Engineer: The target is peptide methionine sulfoxide reductase MsrB: MREIEKSKEEWQSELTGQQCFVLFEKGTERPFSHPFNDNKEKGTYVCAACGTPLFSSETKYESGSGWPSFFQPISSENVEEITDRSHGMVRTEVVCRKCGGHLGHVFNDGPKPTGLRYCMNGVAMKFDKTE

The starting design is an 88-residue minibinder: NKNKRKYKIILKVIDKKYKNGEKKASEKAEEIEEDFEKFVNVLPDELSEETIKKRFINFLKQLQPALGGFSPKQIAQLVKKKIKKLLQ

Predicted starting complex, target first:
Amino acid sequence: MREIEKSKEEWQSELTGQQCFVLFEKGTERPFSHPFNDNKEKGTYVCAACGTPLFSSETKYESGSGWPSFFQPISSENVEEITDRSHGMVRTEVVCRKCGGHLGHVFNDGPKPTGLRYCMNGVAMKFDKTE
Amino acid sequence: NKNKRKYKIILKVIDKKYKNGEKKASEKAEEIEEDFEKFVNVLPDELSEETIKKRFINFLKQLQPALGGFSPKQIAQLVKKKIKKLLQ
């Protein structure tokens, strides 16, 4: 059970259609489309639905993938990693632990120190600028 | 061509892992080709062959859901066709 549970209709009243599509219908934004892909400001990326802190700008890096990429979450307790066998492939889905919202996927093609790439949909997040 | 090494590595992956993908005509084919070129251009050339293979496989896995209506094999065949034109 999630700490926050809402109906699809309740989320739709609080979020944009694209946010709901990604967070609660497991959609993926197009590569190279979201401004967070190029965001270099210092701050914290939080879940767009529930505000849970997800990633620090300190772990963001340029992956060349076309999606915002991080090598580590703020806390492993704030995300959940789930085996995803959809679309004829195996990936590891990353969701917000608090609300269950779909964020993206994690891959093992990332940089040191973790070797991981958290490949996130920018639409699933909001950015709290440090300054 | 500055991307020649990366193209050859990617062709090997397609021929091994994504063989026999059916072609799919789509207005999105040009967008897929553009996304692939952006991917290759920012992918560091000095990366190991193993890392380049992983990055390409994972690029396809993430691109497929964003497009809707394509399989990874179908995307790979479009990419293969594009690479062959670029290497001519």

How does it sit?

Analyst: All structures and binding outcomes here are computed predictions, not measurements. The binder's helix 3 makes most of the contacts. Its Q62 lies against target W67, F107 and C119 and hydrogen-bonds to target R91, while binder K61, Q64 and P65 gather around target M89. From helix 2, binder E31 and D35 form salt bridges with target R30.

Engineer: Judge P65L in the binder: does binding drop?

Analyst: Yes, predicted binding drops. The helix 3 proline rests against target H87 and M89, and with leucine no reliable pose emerges. The site may need proline's compact ring or its constrained backbone.

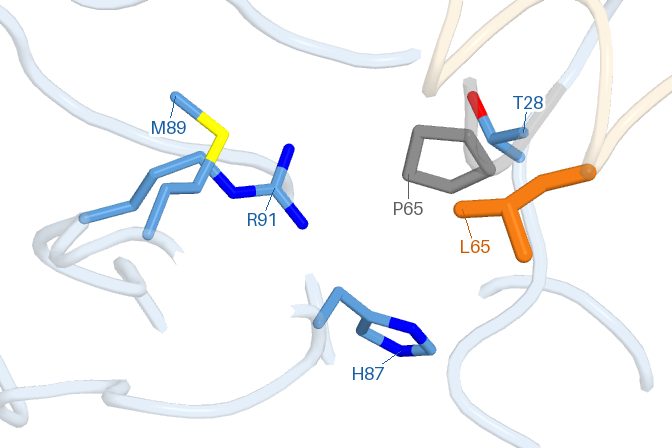
P65L near target H87 and M89, with the old side chain gray, the new one orange and target residues blue. Each close-up shows one of several predicted models, with close polar atoms joined by dashes; a bond that most other predictions lack is treated as absent in the text.

Engineer: Does binding get worse or better with K54T?

Analyst: Most likely neither, by the prediction. Lysine and threonine both touch target D109 from helix 3, so the positive charge seems dispensable. The start remains the running best.

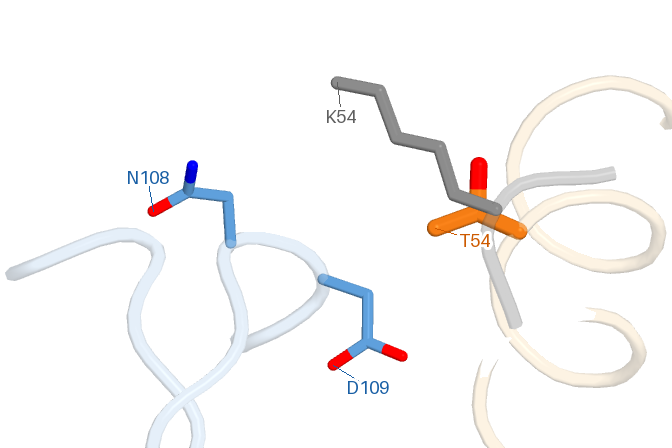
K54T with target N108 and D109.

Engineer: Is it true that L63K leaves binding unaffected?

Analyst: No, binding is expected to drop. This helix 3 leucine meets target P31, and the lysine variant cannot be placed with confidence. A charge probably suits that nonpolar ring poorly.

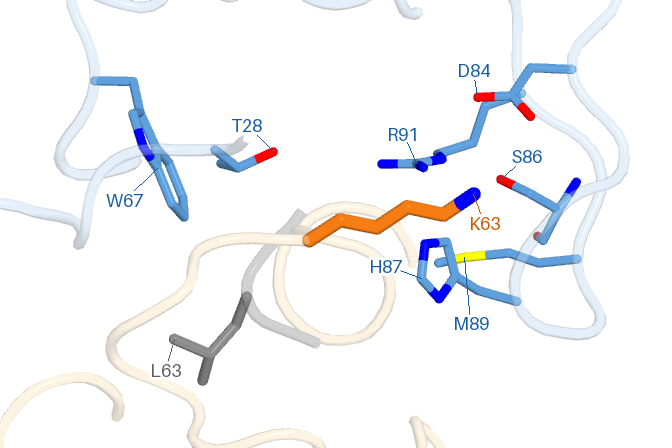
L63K laid onto the earlier design's pose, with target residues including W67, M89 and R91.

Engineer: What would you expect K38V to do to binding?

Analyst: Probably weaken it, as modelled. Lysine reaches from helix 2 to target F32, whereas valine leaves the docking uncertain. It may be too short to cover the aromatic ring, and its branching is less favorable in a helix.

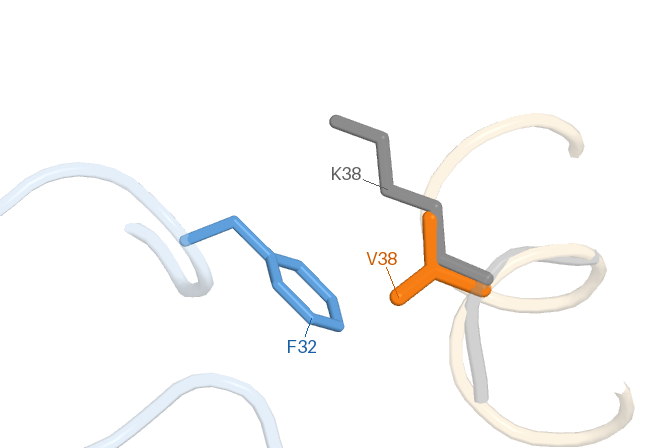
K38V laid onto the earlier design's pose, with target F32.

Engineer: Suppose someone swaps in E22K. Is that an upgrade?

Analyst: Yes, a predicted upgrade, and it becomes the running best. Neither residue at this loop position keeps a steady hold on the target, so the contacts don't explain the gain.

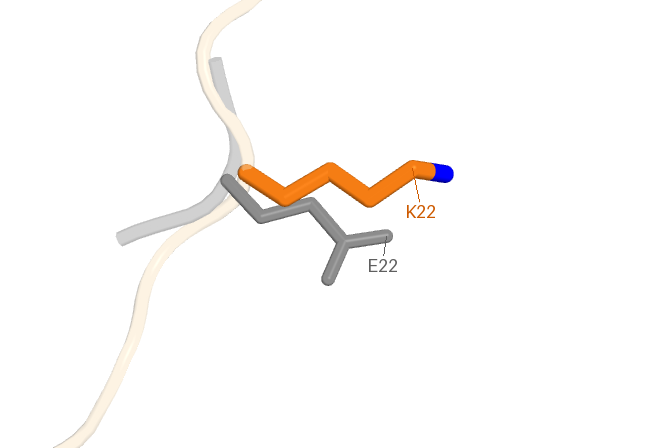
E22K, with no target residue close enough to draw.

Engineer: Is adding A25L harmful or helpful?

Analyst: Neither, going by the prediction. This loop site makes no lasting target contact as alanine or as leucine, so the extra bulk seems to have nothing to grip. A25 stays.

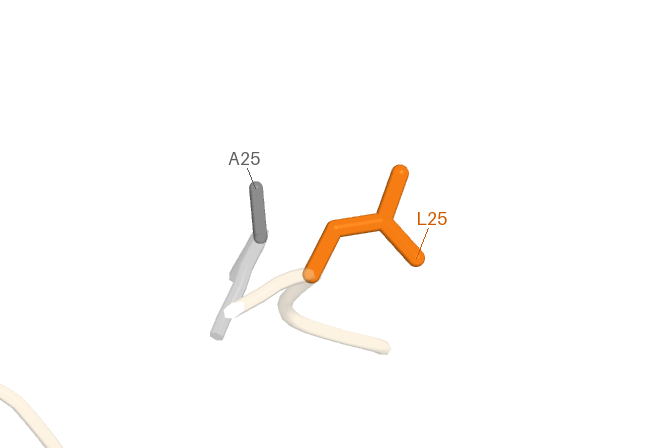
A25L, with no target residue within drawing range.

Engineer: Judge K61F: does binding drop?

Analyst: Yes, computed binding drops. From helix 3, lysine lies along target M89 and R91, and its backbone hydrogen-bonds to that arginine. Phenylalanine yields no dependable pose, perhaps because a rigid ring fits badly where a flexible chain lay.

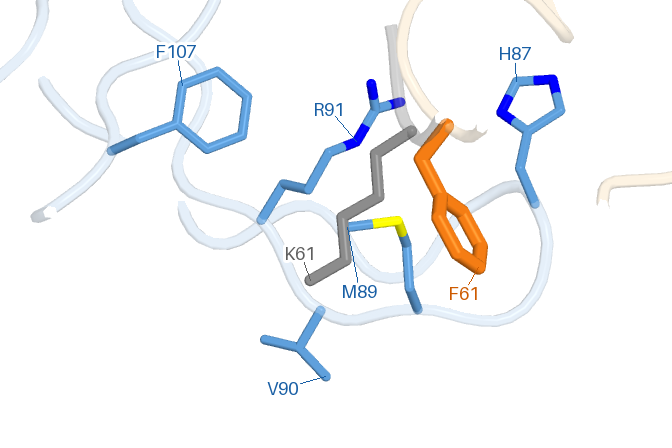
K61F with target H87, M89, V90, R91 and F107.

Engineer: Is binding worse or better with P72L?

Analyst: Far better, the prediction says. Proline in helix 4 has no steady target contact, but leucine reaches target M89. Extra hydrophobic cover for that methionine plausibly explains the gain, though freeing the backbone may contribute. The running best is now E22K+P72L.

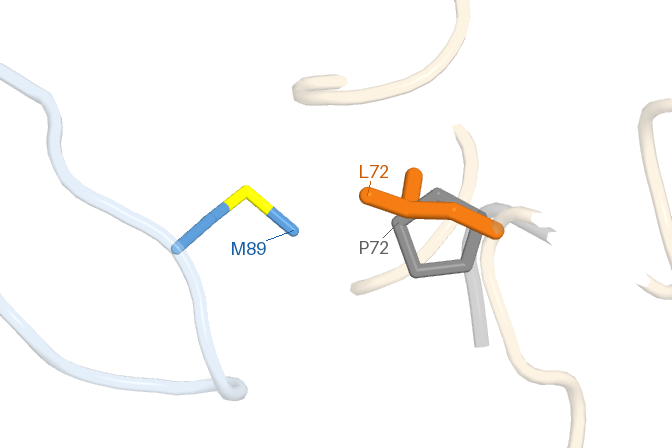
P72L with target M89.

Engineer: Would Q62E leave binding unaffected?

Analyst: No, predicted binding falls sharply. In the running best, glutamine nestles among target W67, H105, F107 and C119, hydrogen-bonding to target R91 and H105. Glutamate keeps those neighbors and even forms a salt bridge with the arginine. The likely cost is stripping water from a charge in a largely aromatic pocket, which the salt bridge may not repay.

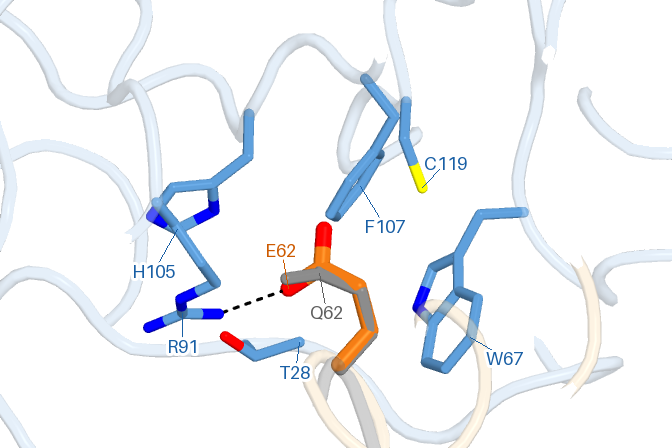
Q62E with target W67, R91, H105, F107 and C119.

Engineer: What do you expect from P65L on this running best?

Analyst: Much weaker predicted binding. Proline still meets target H87 and M89, and leucine again leaves no trustworthy pose. The substitutions carried so far don't appear to make this site more tolerant.

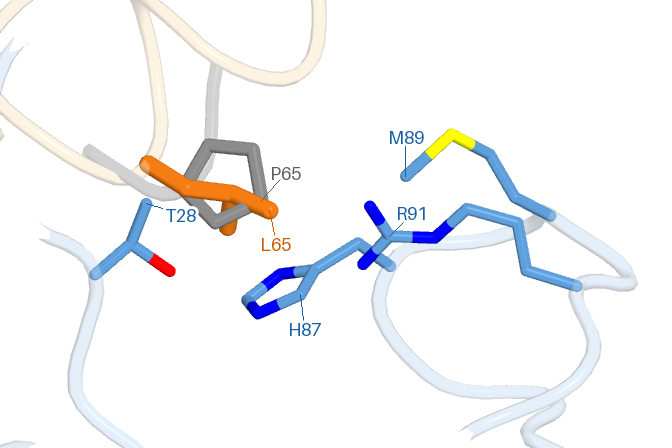
P65L with target T28, H87, M89 and R91.

Engineer: Suppose K61F goes in at this step. An upgrade?

Analyst: No, a large computed downgrade. The ring still touches target M89 and R91, but the backbone hydrogen bond to that arginine disappears. Next door, binder Q62 loses its hydrogen bonds to target R91 and H105, suggesting that the ring disturbs its neighbor's fit.

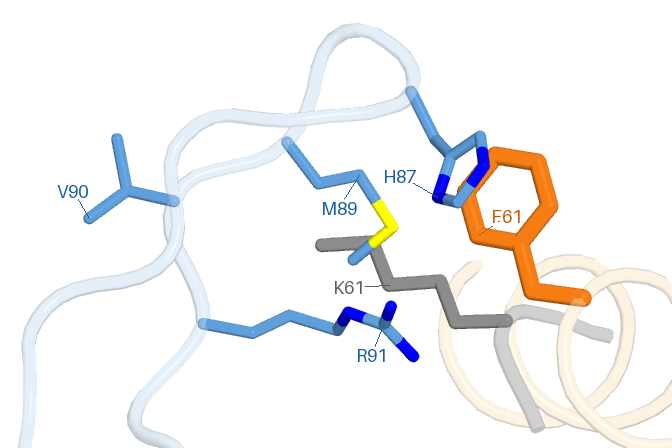
K61F with target H87, M89, V90 and R91.

Engineer: Is Q62D harmful or helpful?

Analyst: Very harmful in the prediction, with no reliable placement. Aspartate brings the same charge as glutamate, and may also be too short to reach target R91 and H105 as glutamine does.

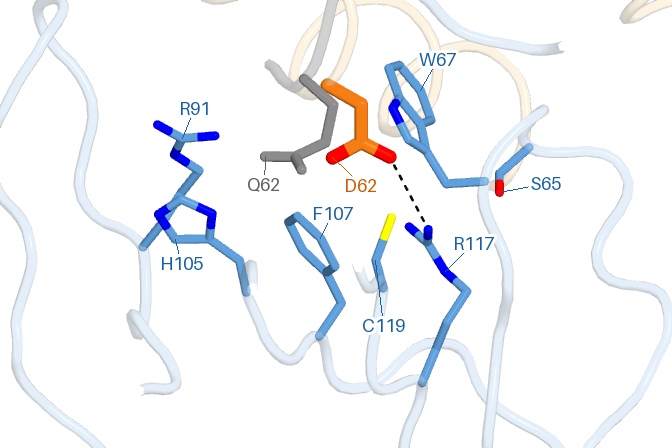
Q62D with target residues including W67, R91 and H105.

Engineer: Judge L63Q: does binding drop?

Analyst: Yes, modelled binding drops steeply. Glutamine only grazes target P31, where leucine sits against it. Binder D35 also loses its salt bridge to target R30, and binder R55 its hydrogen bond to the target S63 backbone. New contacts, including a hydrogen bond from binder Q62 to target R117, apparently cannot make up for this.

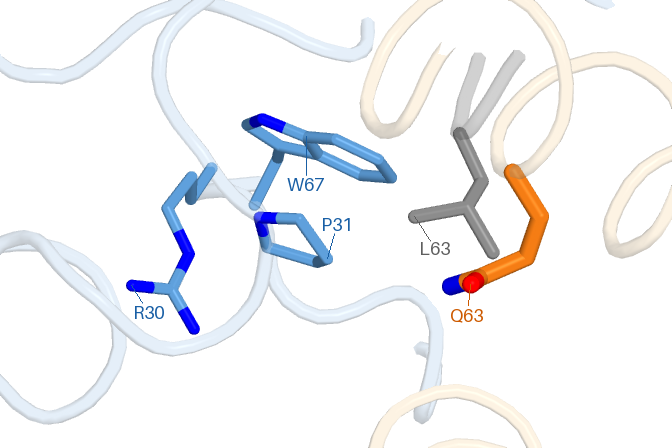
L63Q with target R30, P31 and W67.

Engineer: Does P65H make binding worse or better?

Analyst: Far worse is the expectation. Proline's fit against target H87 and M89 gives way to an uncertain pose. Since polar histidine and nonpolar leucine both fare badly, size or backbone shape probably matters more than polarity.

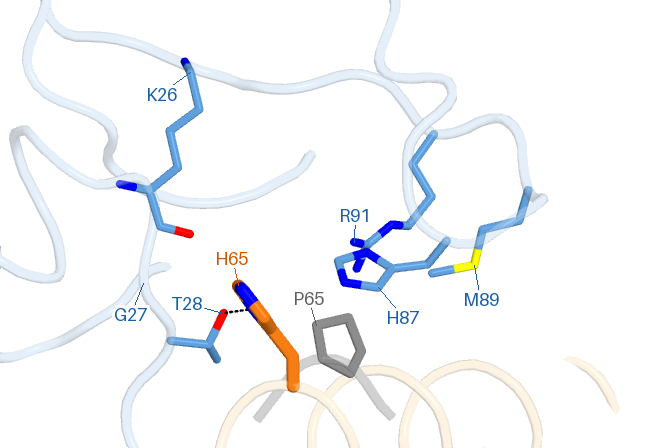
P65H with target residues including T28, H87 and M89.

Engineer: Is it true that L63M leaves binding unaffected?

Analyst: No, predicted binding drops a long way. Methionine gives up target P31 and merely brushes target W67, while binder K61, Q62 and A66 lose packing against target R91, H105 and R30, respectively. Taken with lysine and glutamine, this suggests the site needs leucine's branched shape as well as its hydrophobicity.

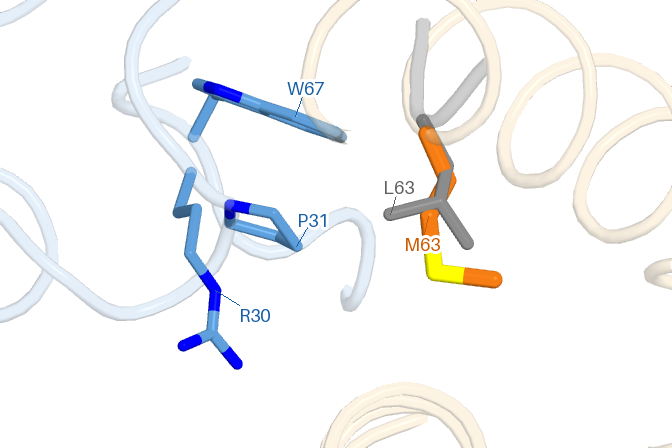
L63M with target R30, P31 and W67.

Engineer: What would you expect F59W to do?

Analyst: Probably strengthen binding, as modelled. Phenylalanine on helix 3 contacts target P31 and W67. Tryptophan instead lies against target S65 and hydrogen-bonds to its backbone, something phenylalanine's ring cannot do. Binder L63 also gains contact with target W67. These gains may outweigh losses such as the salt bridge from binder R55 to target D109. F59W joins the running best.

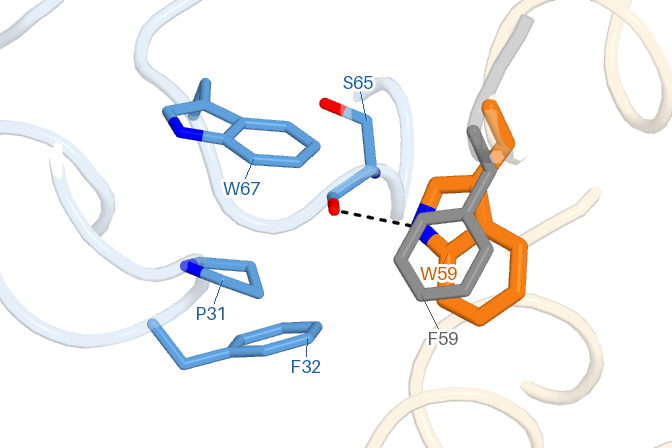
F59W with target P31, F32, S65 and W67.

Engineer: Suppose someone swaps in F39T. Is that an upgrade?

Analyst: No, a severe predicted downgrade. Phenylalanine on helix 2 leans on target G64, and threonine gives no convincing pose. A small polar side chain probably cannot fill the space beside that glycine.

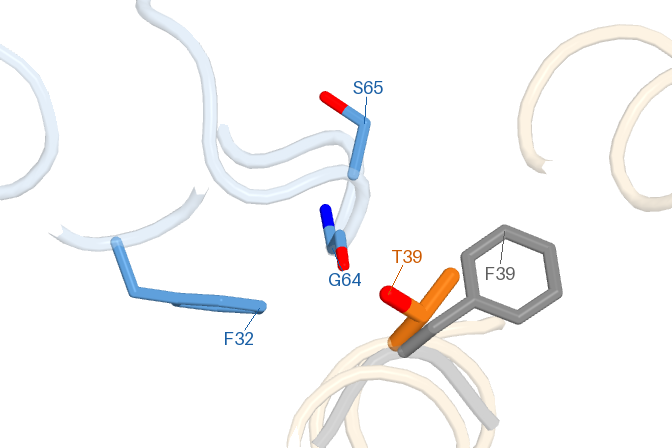
F39T laid onto the earlier design's pose, with target F32, G64 and S65.

Engineer: Is V42M harmful or helpful?

Analyst: Neither, as computed. Both side chains reach target E62 and G64 from helix 2. Binder F39 loses target G64 and binder L63 loses target W67, but binder K28 no longer sits near the like charge of target R30, so the effects may cancel. V42 stays.

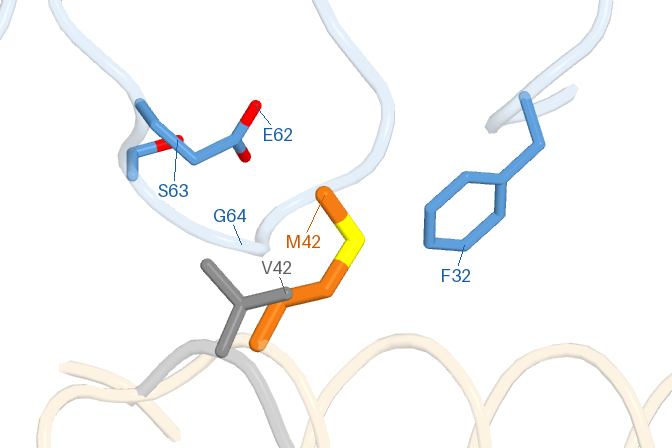
V42M with target F32, E62, S63 and G64.

Engineer: Which design is best overall?

Analyst: E22K+F59W+P72L, which has a confidently modelled interface and is predicted to bind far better than the start: NKNKRKYKIILKVIDKKYKNGKKKASEKAEEIEEDFEKFVNVLPDELSEETIKKRFINWLKQLQPALGGFSLKQIAQLVKKKIKKLLQ

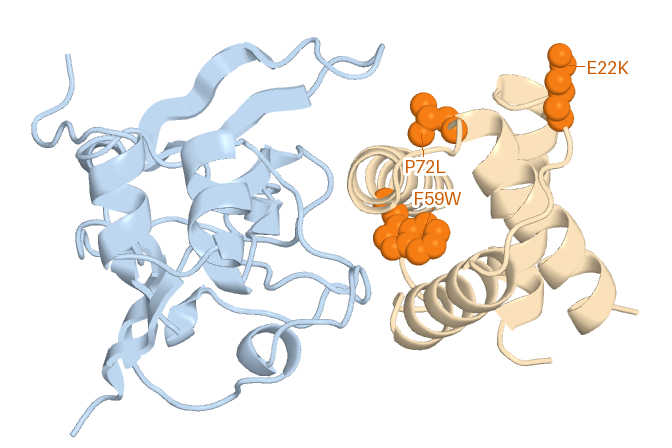
The final complex, with the target pale blue, the binder pale orange and the E22K, F59W and P72L side chains as orange spheres.

Engineer: What does this target want from a binder?

Analyst: The predictions favor an interface centered on helix 3. That means neutral Q62 bonding to target R91 and H105, flexible K61 along target M89 and R91, branched L63 on target P31, compact P65 by target H87, and W59 bonding to the target S65 backbone. Around these, they favor hydrophobic L72 on target M89, aromatic F39 on target G64 and long K38 on target F32. K22 helps for unclear reasons, while binder positions 25, 42 and 54 tolerate the substitutions tried.

They argue against an acid at binder position 62, phenylalanine at 61, larger residues at 65, smaller ones at 38 or 39, and replacing L63, even with methionine.